The target is an ApaG domain from Verrucomicrobiota.

Target sequence: MPLQFEQLPGLSVSVDQVLYLPHLQVPPEKPHPFAYYLSIHNHSDETVTIVGRKWIVTDEGGETLVVEGDGVVGEKPRLEPGQTFSYNSYHVIAEPSIATGTFFGKTSNGKAVYVRVPDFRLELPLV

Starting antibody Fv, numbered sequentially along each chain: VH: QVQLVQSGAEVKKPGASVKVSCKGSGYTFTDNFMHWVRQAPGQRLEWIGEIFPKTGSTKYNQKFKGRVTLTVDISASTAYMELSSLRSEDTAVYYCARGAIGIFLDTLDIWGQGTLVTVSS VL: DVVMTQSPLSLPVTPGEPASISCRSSQSVLFEGWFNALNWYLQKPGQSPQLLIYGASNRASGVPDRFSGSGSGTDFTLKISRVEAEDVGVYYCMQSYQVPYTFGQGTKVEIK

Here is the predicted structure of the unmutated complex.
Amino acid sequence: MPLQFEQLPGLSVSVDQVLYLPHLQVPPEKPHPFAYYLSIHNHSDETVTIVGRKWIVTDEGGETLVVEGDGVVGEKPRLEPGQTFSYNSYHVIAEPSIATGTFFGKTSNGKAVYVRVPDFRLELPLV
Amino acid sequence: QVQLVQSGAEVKKPGASVKVSCKGSGYTFTDNFMHWVRQAPGQRLEWIGEIFPKTGSTKYNQKFKGRVTLTVDISASTAYMELSSLRSEDTAVYYCARGAIGIFLDTLDIWGQGTLVTVSS
Amino acid sequence: DVVMTQSPLSLPVTPGEPASISCRSSQSVLFEGWFNALNWYLQKPGQSPQLLIYGASNRASGVPDRFSGSGSGTDFTLKISRVEAEDVGVYYCMQSYQVPYTFGQGTKVEIK
Repeated sequence: MPLQFEQLPGLSVSVDQVLYLPHLQVPPEKPHPFAYYLSIHNHSDETVTIVGRKWIVTDEGGETLVVEGDGVVGEKPRLEPGQTFSYNSYHVIAEPSIATGTFFGKTSNGKAVYVRVPDFRLELPLV
Repeated sequence: QVQLVQSGAEVKKPGASVKVSCKGSGYTFTDNFMHWVRQAPGQRLEWIGEIFPKTGSTKYNQKFKGRVTLTVDISASTAYMELSSLRSEDTAVYYCARGAIGIFLDTLDIWGQGTLVTVSS
Repeated sequence: DVVMTQSPLSLPVTPGEPASISCRSSQSVLFEGWFNALNWYLQKPGQSPQLLIYGASNRASGVPDRFSGSGSGTDFTLKISRVEAEDVGVYYCMQSYQVPYTFGQGTKVEIK
């Protein structure tokens, strides 16, 4: 049976900051780096371990970049009821985009859960 | 001007606890991670942990987990590091350091002046 | 833990001459294929560490252009094109790729 991921009431994500960092050295084909700060809040009554993430970054022309992997910033944070895990990371883009993110986790009794990140814009400053 | 100002030197006996404070000024305290790093005499720098003041979220170096507690007082723009069950090998200078914004985020761009903690019988 | 290894550990230099410090990590610190989570700090005698280089190659604000960083993945180099008296101290590399963040042993640069 494939693993079915369900939402967990009380598990949520907040987008704390999104920053444009034009001075970072980046690959020429993706010249626009953005930092983002996220917090994963466990207001459920279950202990949750975050085991993976998936990002879909979509530009104005509909082109997508997919980033996925195990854990979050090299960790699998274990969140007891009432705990929050806060972290920061980056997306590099060529054109203005929308970031769509999902975290995947497991409860202590093995239930597969997910939580969506509120979409956020990666916008270049106007001239 | 951004500054981190730490509490003064401490002398403690084995088994006691110490609480070091770090007051930030010149920036929005809740925007940046606060890190703690120590340096024992003749040793390399050693990362202790970090706290995000906005949420209270902490990460610890597993070496110190169970003995270290990081907290903040947002209204006072002050971070605290408490280390319990002190041993002589905990003798070190303890630094707070701010995680940068606007450059790579786990970069420690501003450091406090350091707090010498001496543990002796 | 990611082990950071610096060489040399002691580097006596003549003023005006170049200096070069190597830092190696036990695993890649290249974040998502584009950003090296590798920083360099200088701790001058009696002072707190100060940031010199972030992301392997970016100079922090106020750092003279005689300092430069290079490398990617596991092998990194800090260069000082012409050492000045104010450059003495202990240089540390640090990885911020994964917890726990770790420092190299330090390289003591001193005027001979």

All structures and binding effects described here are computational predictions, and none rests on experimental measurement.

## Candidate 1

The heavy-chain mutations H:S57T and H:D106L are combined with the light-chain mutation L:N58P. In the starting design, H:Ser57 hydrogen-bonds to the backbone of Thr84 and Ser86 (target residues carry no prefix). H:Asp106 only grazes Asn88, as L:Asn58 does Gln25.

Against the parent sequence, meaning the best design so far, predicted binding is much weaker. No reliable complex emerges. A branched threonine may crowd the target strand, but the effects of the mutations cannot be separated.

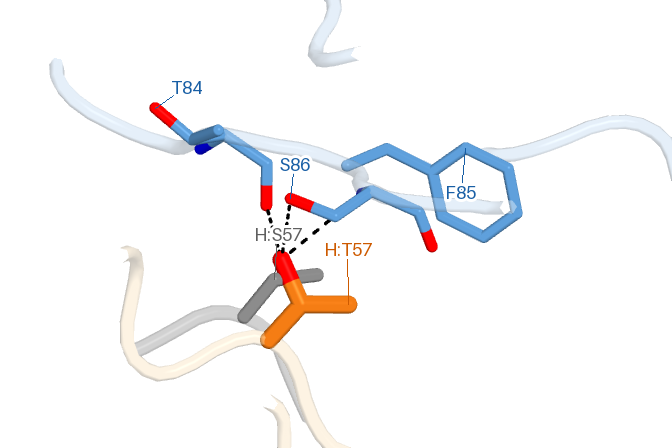
H:S57T beside Thr84, Phe85 and Ser86, with the old side chain gray, the new one orange and target residues blue. Here and below, any dashes link polar atoms that lie close in one sampled model; the text follows the consensus of the predictions, so the two can differ.

## Candidate 2

H:F52Q, H:F104W and L:F31G each replace a phenylalanine. H:Phe52 rests against Asp16 and Ser86, while H:Phe104 and L:Phe31 lie against Tyr90, to which the H:Phe104 backbone also hydrogen-bonds.

Given these mutations, computed binding drops sharply. The antibody cannot be placed with confidence. Lost aromatic packing and the extra bulk of tryptophan are both plausible causes.

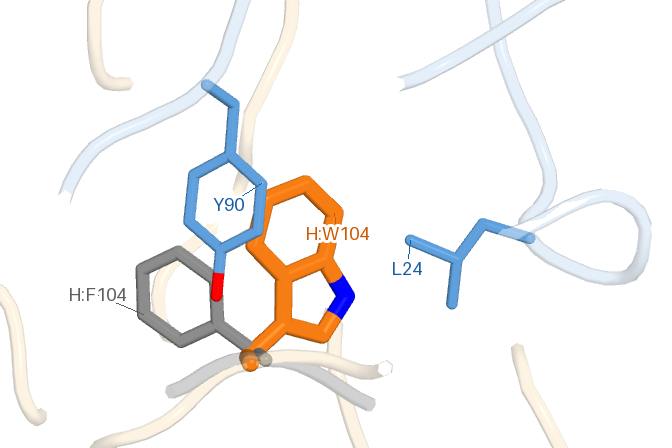
H:F104W with target residues Leu24 and Tyr90.

## Candidate 3

L:F31L exchanges a ring that contacts Tyr90 for a branched aliphatic group, and L:N58E puts a negative charge at a position that brushes Gln25.

This variant is predicted to underperform the parent sequence by a wide margin. Its binding geometry is uncertain, so contacts cannot show which mutation is responsible.

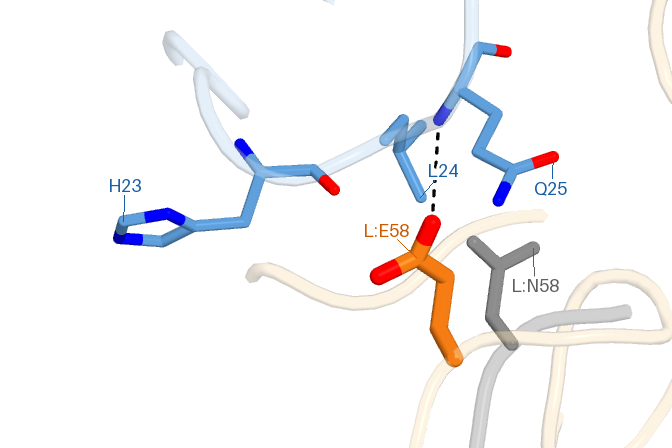
L:N58E near His23, Leu24 and Gln25 of the target.

## Candidate 4

H:F52Y adds a hydroxyl to the CDR-H2 ring that lies against the strand residues Asp16 and Ser86.

Once it is made, the modelled interaction is strengthened. H:Tyr52 keeps those contacts, reaches Tyr37 and hydrogen-bonds to Gln17, although the backbone bond from H:Ile103 to Tyr90 disappears. Tyrosine probably suits this partly polar surface because it preserves ring packing while offering the glutamine a partner. The mutation is carried forward.

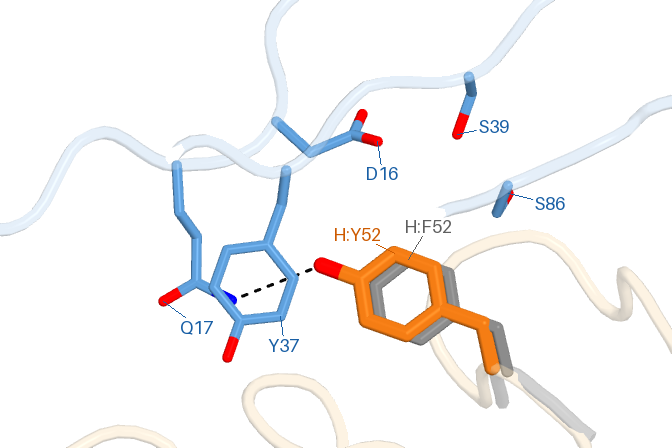
H:F52Y among target residues Asp16, Gln17, Tyr37 and Ser86.

## Candidate 5

H:Y52F removes the hydroxyl that bonds to Gln17. It is paired with H:L105I in CDR-H3, where leucine sits against Tyr90 and bonds to it through its own backbone.

With the parent sequence as the baseline, the pair greatly lowers predicted affinity, and no dependable pose is found. The reversion alone would merely restore the starting design, so isoleucine probably adds a penalty, perhaps because branching next to the backbone fits poorly against Tyr90.

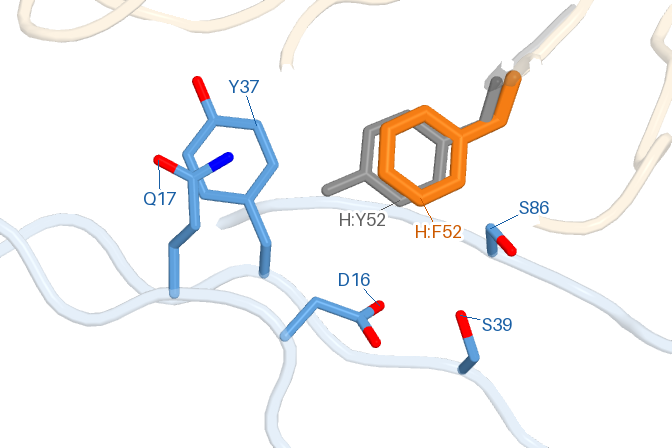
H:Y52F with target residues Asp16, Gln17, Tyr37 and Ser86.

## Candidate 6

H:Y52V and H:S57R both alter CDR-H2. The tyrosine contacts Asp16, Gln17, Tyr37 and Ser86, and the serine nestles against the strand from Thr84 to Ser86, bonding to its backbone.

Compared with the parent sequence, binding is expected to be far weaker. The complex is poorly defined. Valine presumably cannot cover the same surface as tyrosine, and arginine may be too large for the serine's close approach.

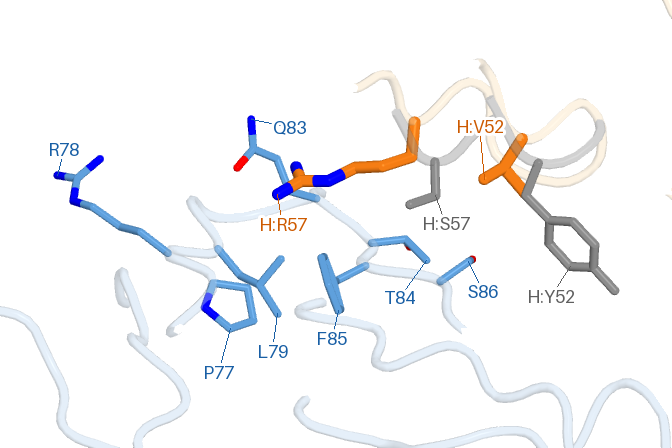
H:S57R and H:Y52V, with target residues including Arg78, Thr84, Phe85 and Ser86.

## Candidate 7

H:Y52F, at the residue bonded to Gln17, now accompanies H:F104P, which replaces a ring touching Leu24 and Tyr90.

Predicted binding falls steeply with this pair, and no trustworthy arrangement is obtained. Since only the proline distinguishes this candidate from the starting design, it probably contributes. Proline lacks an amide hydrogen and restricts the backbone, which could distort CDR-H3.

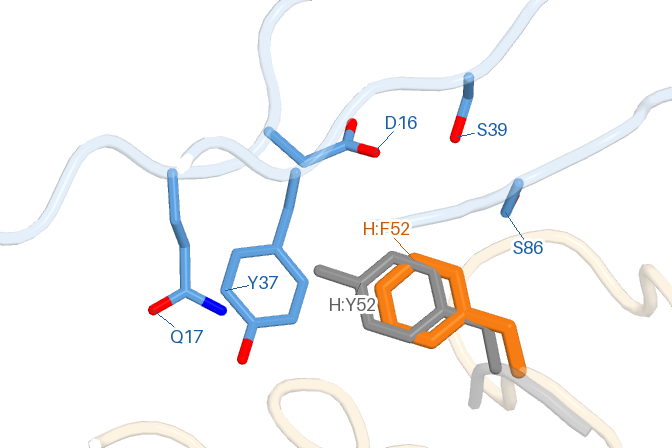
H:Y52F facing Asp16, Gln17, Tyr37 and Ser86 of the target.

## Candidate 8

H:I103W, H:F104E and H:D106S all fall in CDR-H3. H:Ile103 lightly touches Leu21 and Leu24, H:Phe104 leans on Leu24 and Tyr90, and H:Asp106 skims Asn88.

The variant's computed binding underperforms that of the parent sequence. H:Trp103 meets Leu24, H:Glu104 lies along Asn88 to Tyr90 and bonds to the Ser89 backbone, and H:Ser106 makes no lasting contact. L:Glu32 gains a salt bridge to Arg53, while H:Ile101 leaves Tyr37. The new polar contacts may not repay the lost hydrophobic packing and the cost of desolvating glutamate.

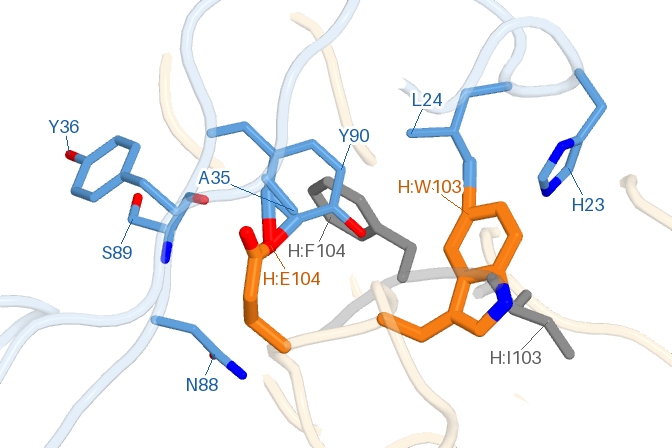
H:F104E and H:I103W near Leu24, Asn88, Ser89 and Tyr90, with the parent antibody superimposed on the new pose.

## Candidate 9

L:W34R replaces the CDR-L1 tryptophan that covers Leu24, Val26 and Pro27 in a target loop, together with the strand residues Tyr90 and Val92.

Once arginine is introduced, the predicted interaction is severely undermined. No convincing pose remains, but the effect belongs to this mutation alone. The largely nonpolar patch likely needs the broad indole ring, for which a flexible, charged side chain is a poor substitute.

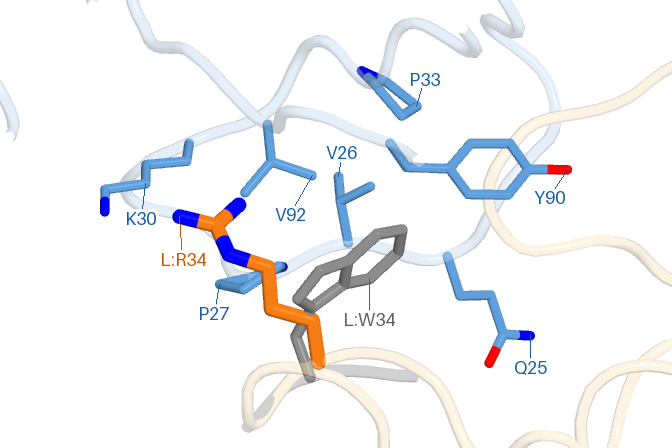
L:W34R near Val26, Pro27, Tyr90 and Val92, with the variant superimposed on the parent's pose.

## Candidate 10

H:F104A removes the ring lying against Leu24 and Tyr90, H:D106N neutralizes a residue at the edge of Asn88, and L:F35L shrinks one that scarcely reaches Leu24.

Relative to the parent sequence, these mutations greatly raise predicted affinity. L:Leu35 now presses against Tyr90, whereas H:Ala104 only grazes Leu24 and Tyr90, and H:Asn106 stays marginal to Asn88. Smaller side chains may let the loops settle around Tyr90, though no single mutation can be credited. All three are carried forward.

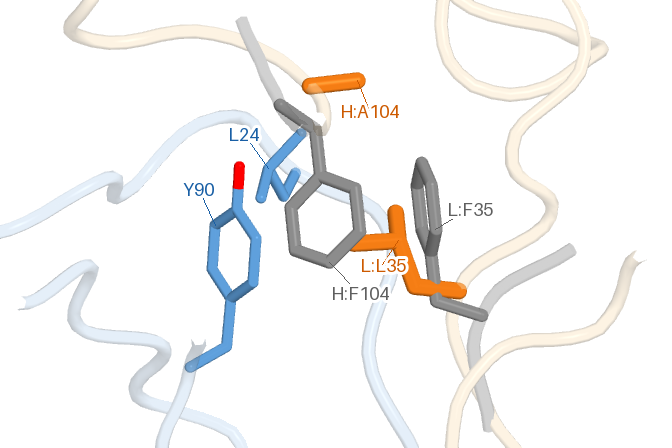
L:F35L and H:F104A with target residues Leu24 and Tyr90.

## Candidate 11

H:D31Q changes a CDR-H1 residue that touches Gln17 and bonds to it through its own backbone. L:Y54E changes a framework tyrosine resting on Leu24.

Against the parent sequence, modelled binding is weaker. H:Gln31 keeps the backbone bond but loses the packing, and L:Glu54 makes no persistent contact. A carboxylate is probably a poor neighbour for leucine, although either loss could matter.

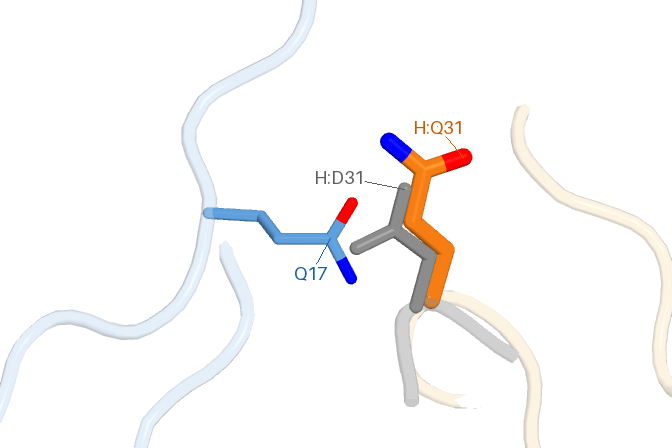
H:D31Q beside Gln17 of the target.

## Candidate 12

L:F31M replaces a ring against Tyr90, and L:V99I enlarges a CDR-L3 residue in glancing contact with Glu75.

Given this pair, predicted binding rises. L:Met31 still lies against Tyr90, and L:Ile99 remains peripheral. Elsewhere, H:Lys59 trades its salt bridge with Glu75 for a hydrogen bond to the Ser86 backbone. Flexible methionine may adapt well to the tyrosine ring, but the contacts do not clearly explain the gain. Both mutations are retained.

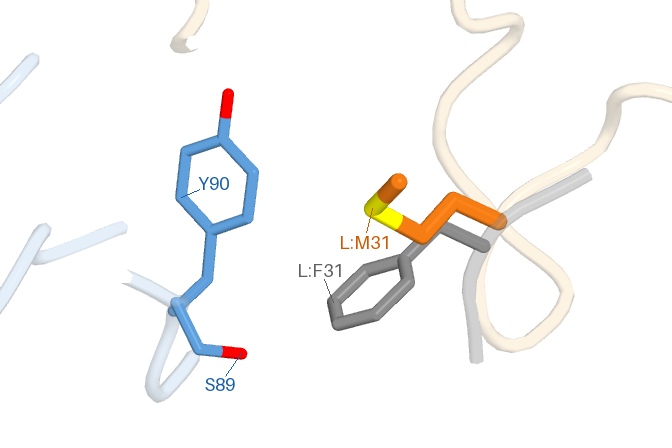
L:F31M with target residues Ser89 and Tyr90.

## Candidate 13

H:Y52F, H:A104P and L:M31H alter, respectively, the partner of Gln17, the alanine that brushes Leu24 and Tyr90, and the methionine against Tyr90.

This variant is expected to underperform the parent sequence substantially. H:Phe52 retains only Ser86, and L:His31 leaves Tyr90 for a faint contact with Ser89. H:Pro104 meets Leu24 and Tyr90, but H:Leu105 loses Ala35. New contacts from H:Phe33 to Tyr87 and from the H:Ala100 backbone to Tyr37 apparently cannot offset losses spread across both chains.

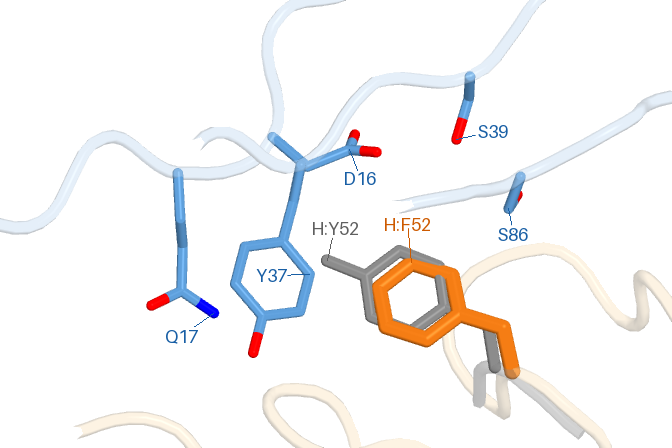
H:Y52F alongside target residues Asp16, Gln17, Tyr37 and Ser86.

## Candidate 14

H:Y52F and H:A104F restore the starting phenylalanines at the positions that bond to Gln17 and graze Leu24 and Tyr90. L:S96A changes a CDR-L3 residue with no stable target contact.

Once these are made, the computed interaction is strongly undermined. H:Phe52 loses Gln17 and Tyr37, H:Phe104 hardly reaches Tyr90, and L:Ala96 stays uninvolved. H:Lys54 also leaves Asp16, and H:Leu105 leaves Ala35 and Tyr37. The bulk of H:Phe104 may keep its neighbour from seating fully, compounding the loss of the hydroxyl.

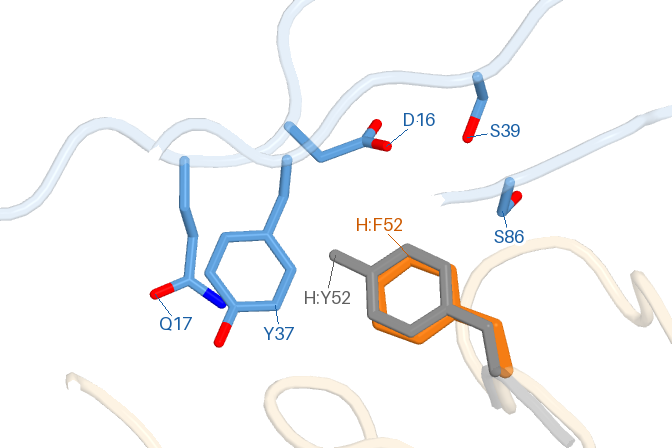
H:Y52F near Asp16, Gln17, Tyr37 and Ser86 of the target.

## Candidate 15

H:A104P is made alone, at the alanine in light contact with Leu24 and Tyr90.

With the parent sequence as the baseline, it lowers predicted affinity greatly. H:Pro104 contacts Leu21, while H:Leu105 loses Ala35, Tyr37 and its backbone bond to Tyr90. H:Phe33 gains Tyr87, and L:Met31 and L:Glu32 form new interactions with Tyr90, without compensating. Proline probably reshapes the loop and displaces H:Leu105, consistent with candidates 7 and 13.

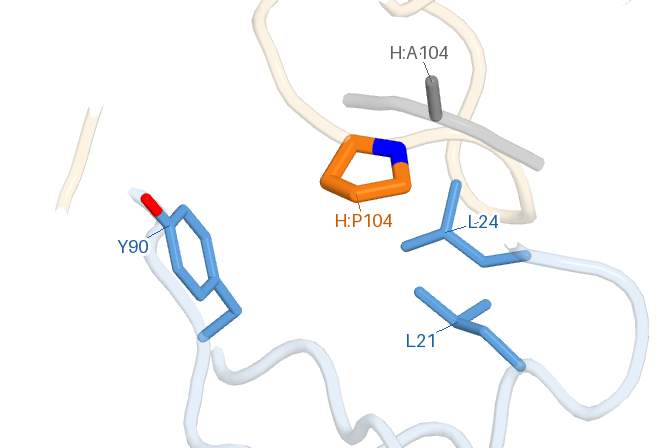
H:A104P with target residues Leu21, Leu24 and Tyr90.

## The preferred design and its interface

Candidate 12 is the best design overall. It carries H:F52Y, H:F104A, H:D106N, L:F31M, L:F35L and L:V99I, and is predicted to bind far better than the starting design, through a confidently modelled interface.

Final sequence: VH: QVQLVQSGAEVKKPGASVKVSCKGSGYTFTDNFMHWVRQAPGQRLEWIGEIYPKTGSTKYNQKFKGRVTLTVDISASTAYMELSSLRSEDTAVYYCARGAIGIALNTLDIWGQGTLVTVSS VL: DVVMTQSPLSLPVTPGEPASISCRSSQSVLMEGWLNALNWYLQKPGQSPQLLIYGASNRASGVPDRFSGSGSGTDFTLKISRVEAEDVGVYYCMQSYQIPYTFGQGTKVEIK

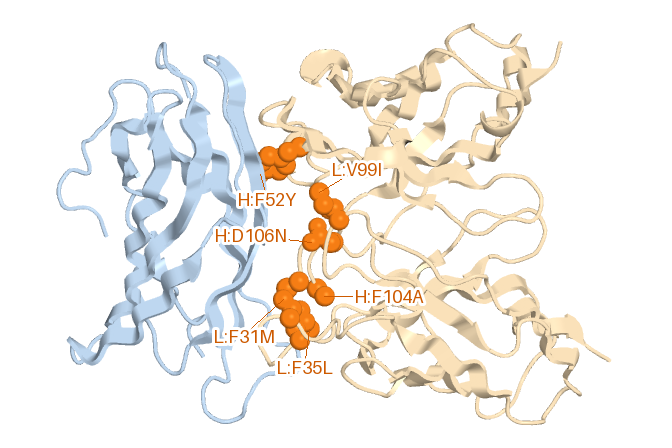
The whole final complex, with the target pale blue, the antibody pale orange and side chains that differ from the start as orange spheres.

Along the target's strands, the predictions favor tyrosine at H:52, combining ring packing on Asp16, Tyr37 and Ser86 with a hydrogen bond to Gln17. H:Phe33 and H:Ile101 add hydrophobic contact with Tyr37, while the small polar residues H:Thr55 and H:Ser57 bond to the segment from Thr84 to Ser86.

Around Tyr90 and the adjoining nonpolar loop, they favor hydrophobic side chains of suitable shape: a broad tryptophan at L:34, leucine at H:105, and supporting contacts from L:Met31, L:Leu35 and L:Tyr54. Alanine appears to suit H:104, perhaps by leaving H:Leu105 room to reach Ala35 and Tyr37.

The clearest changes to avoid are arginine at L:34, proline at H:104 and loss of the H:Tyr52 hydroxyl, each of which is isolated by a single mutation. Larger residues at H:57, isoleucine at H:105, glutamate at L:54, and glycine, leucine or histidine at L:31 also appear disfavored, although those predictions come only from combined mutations.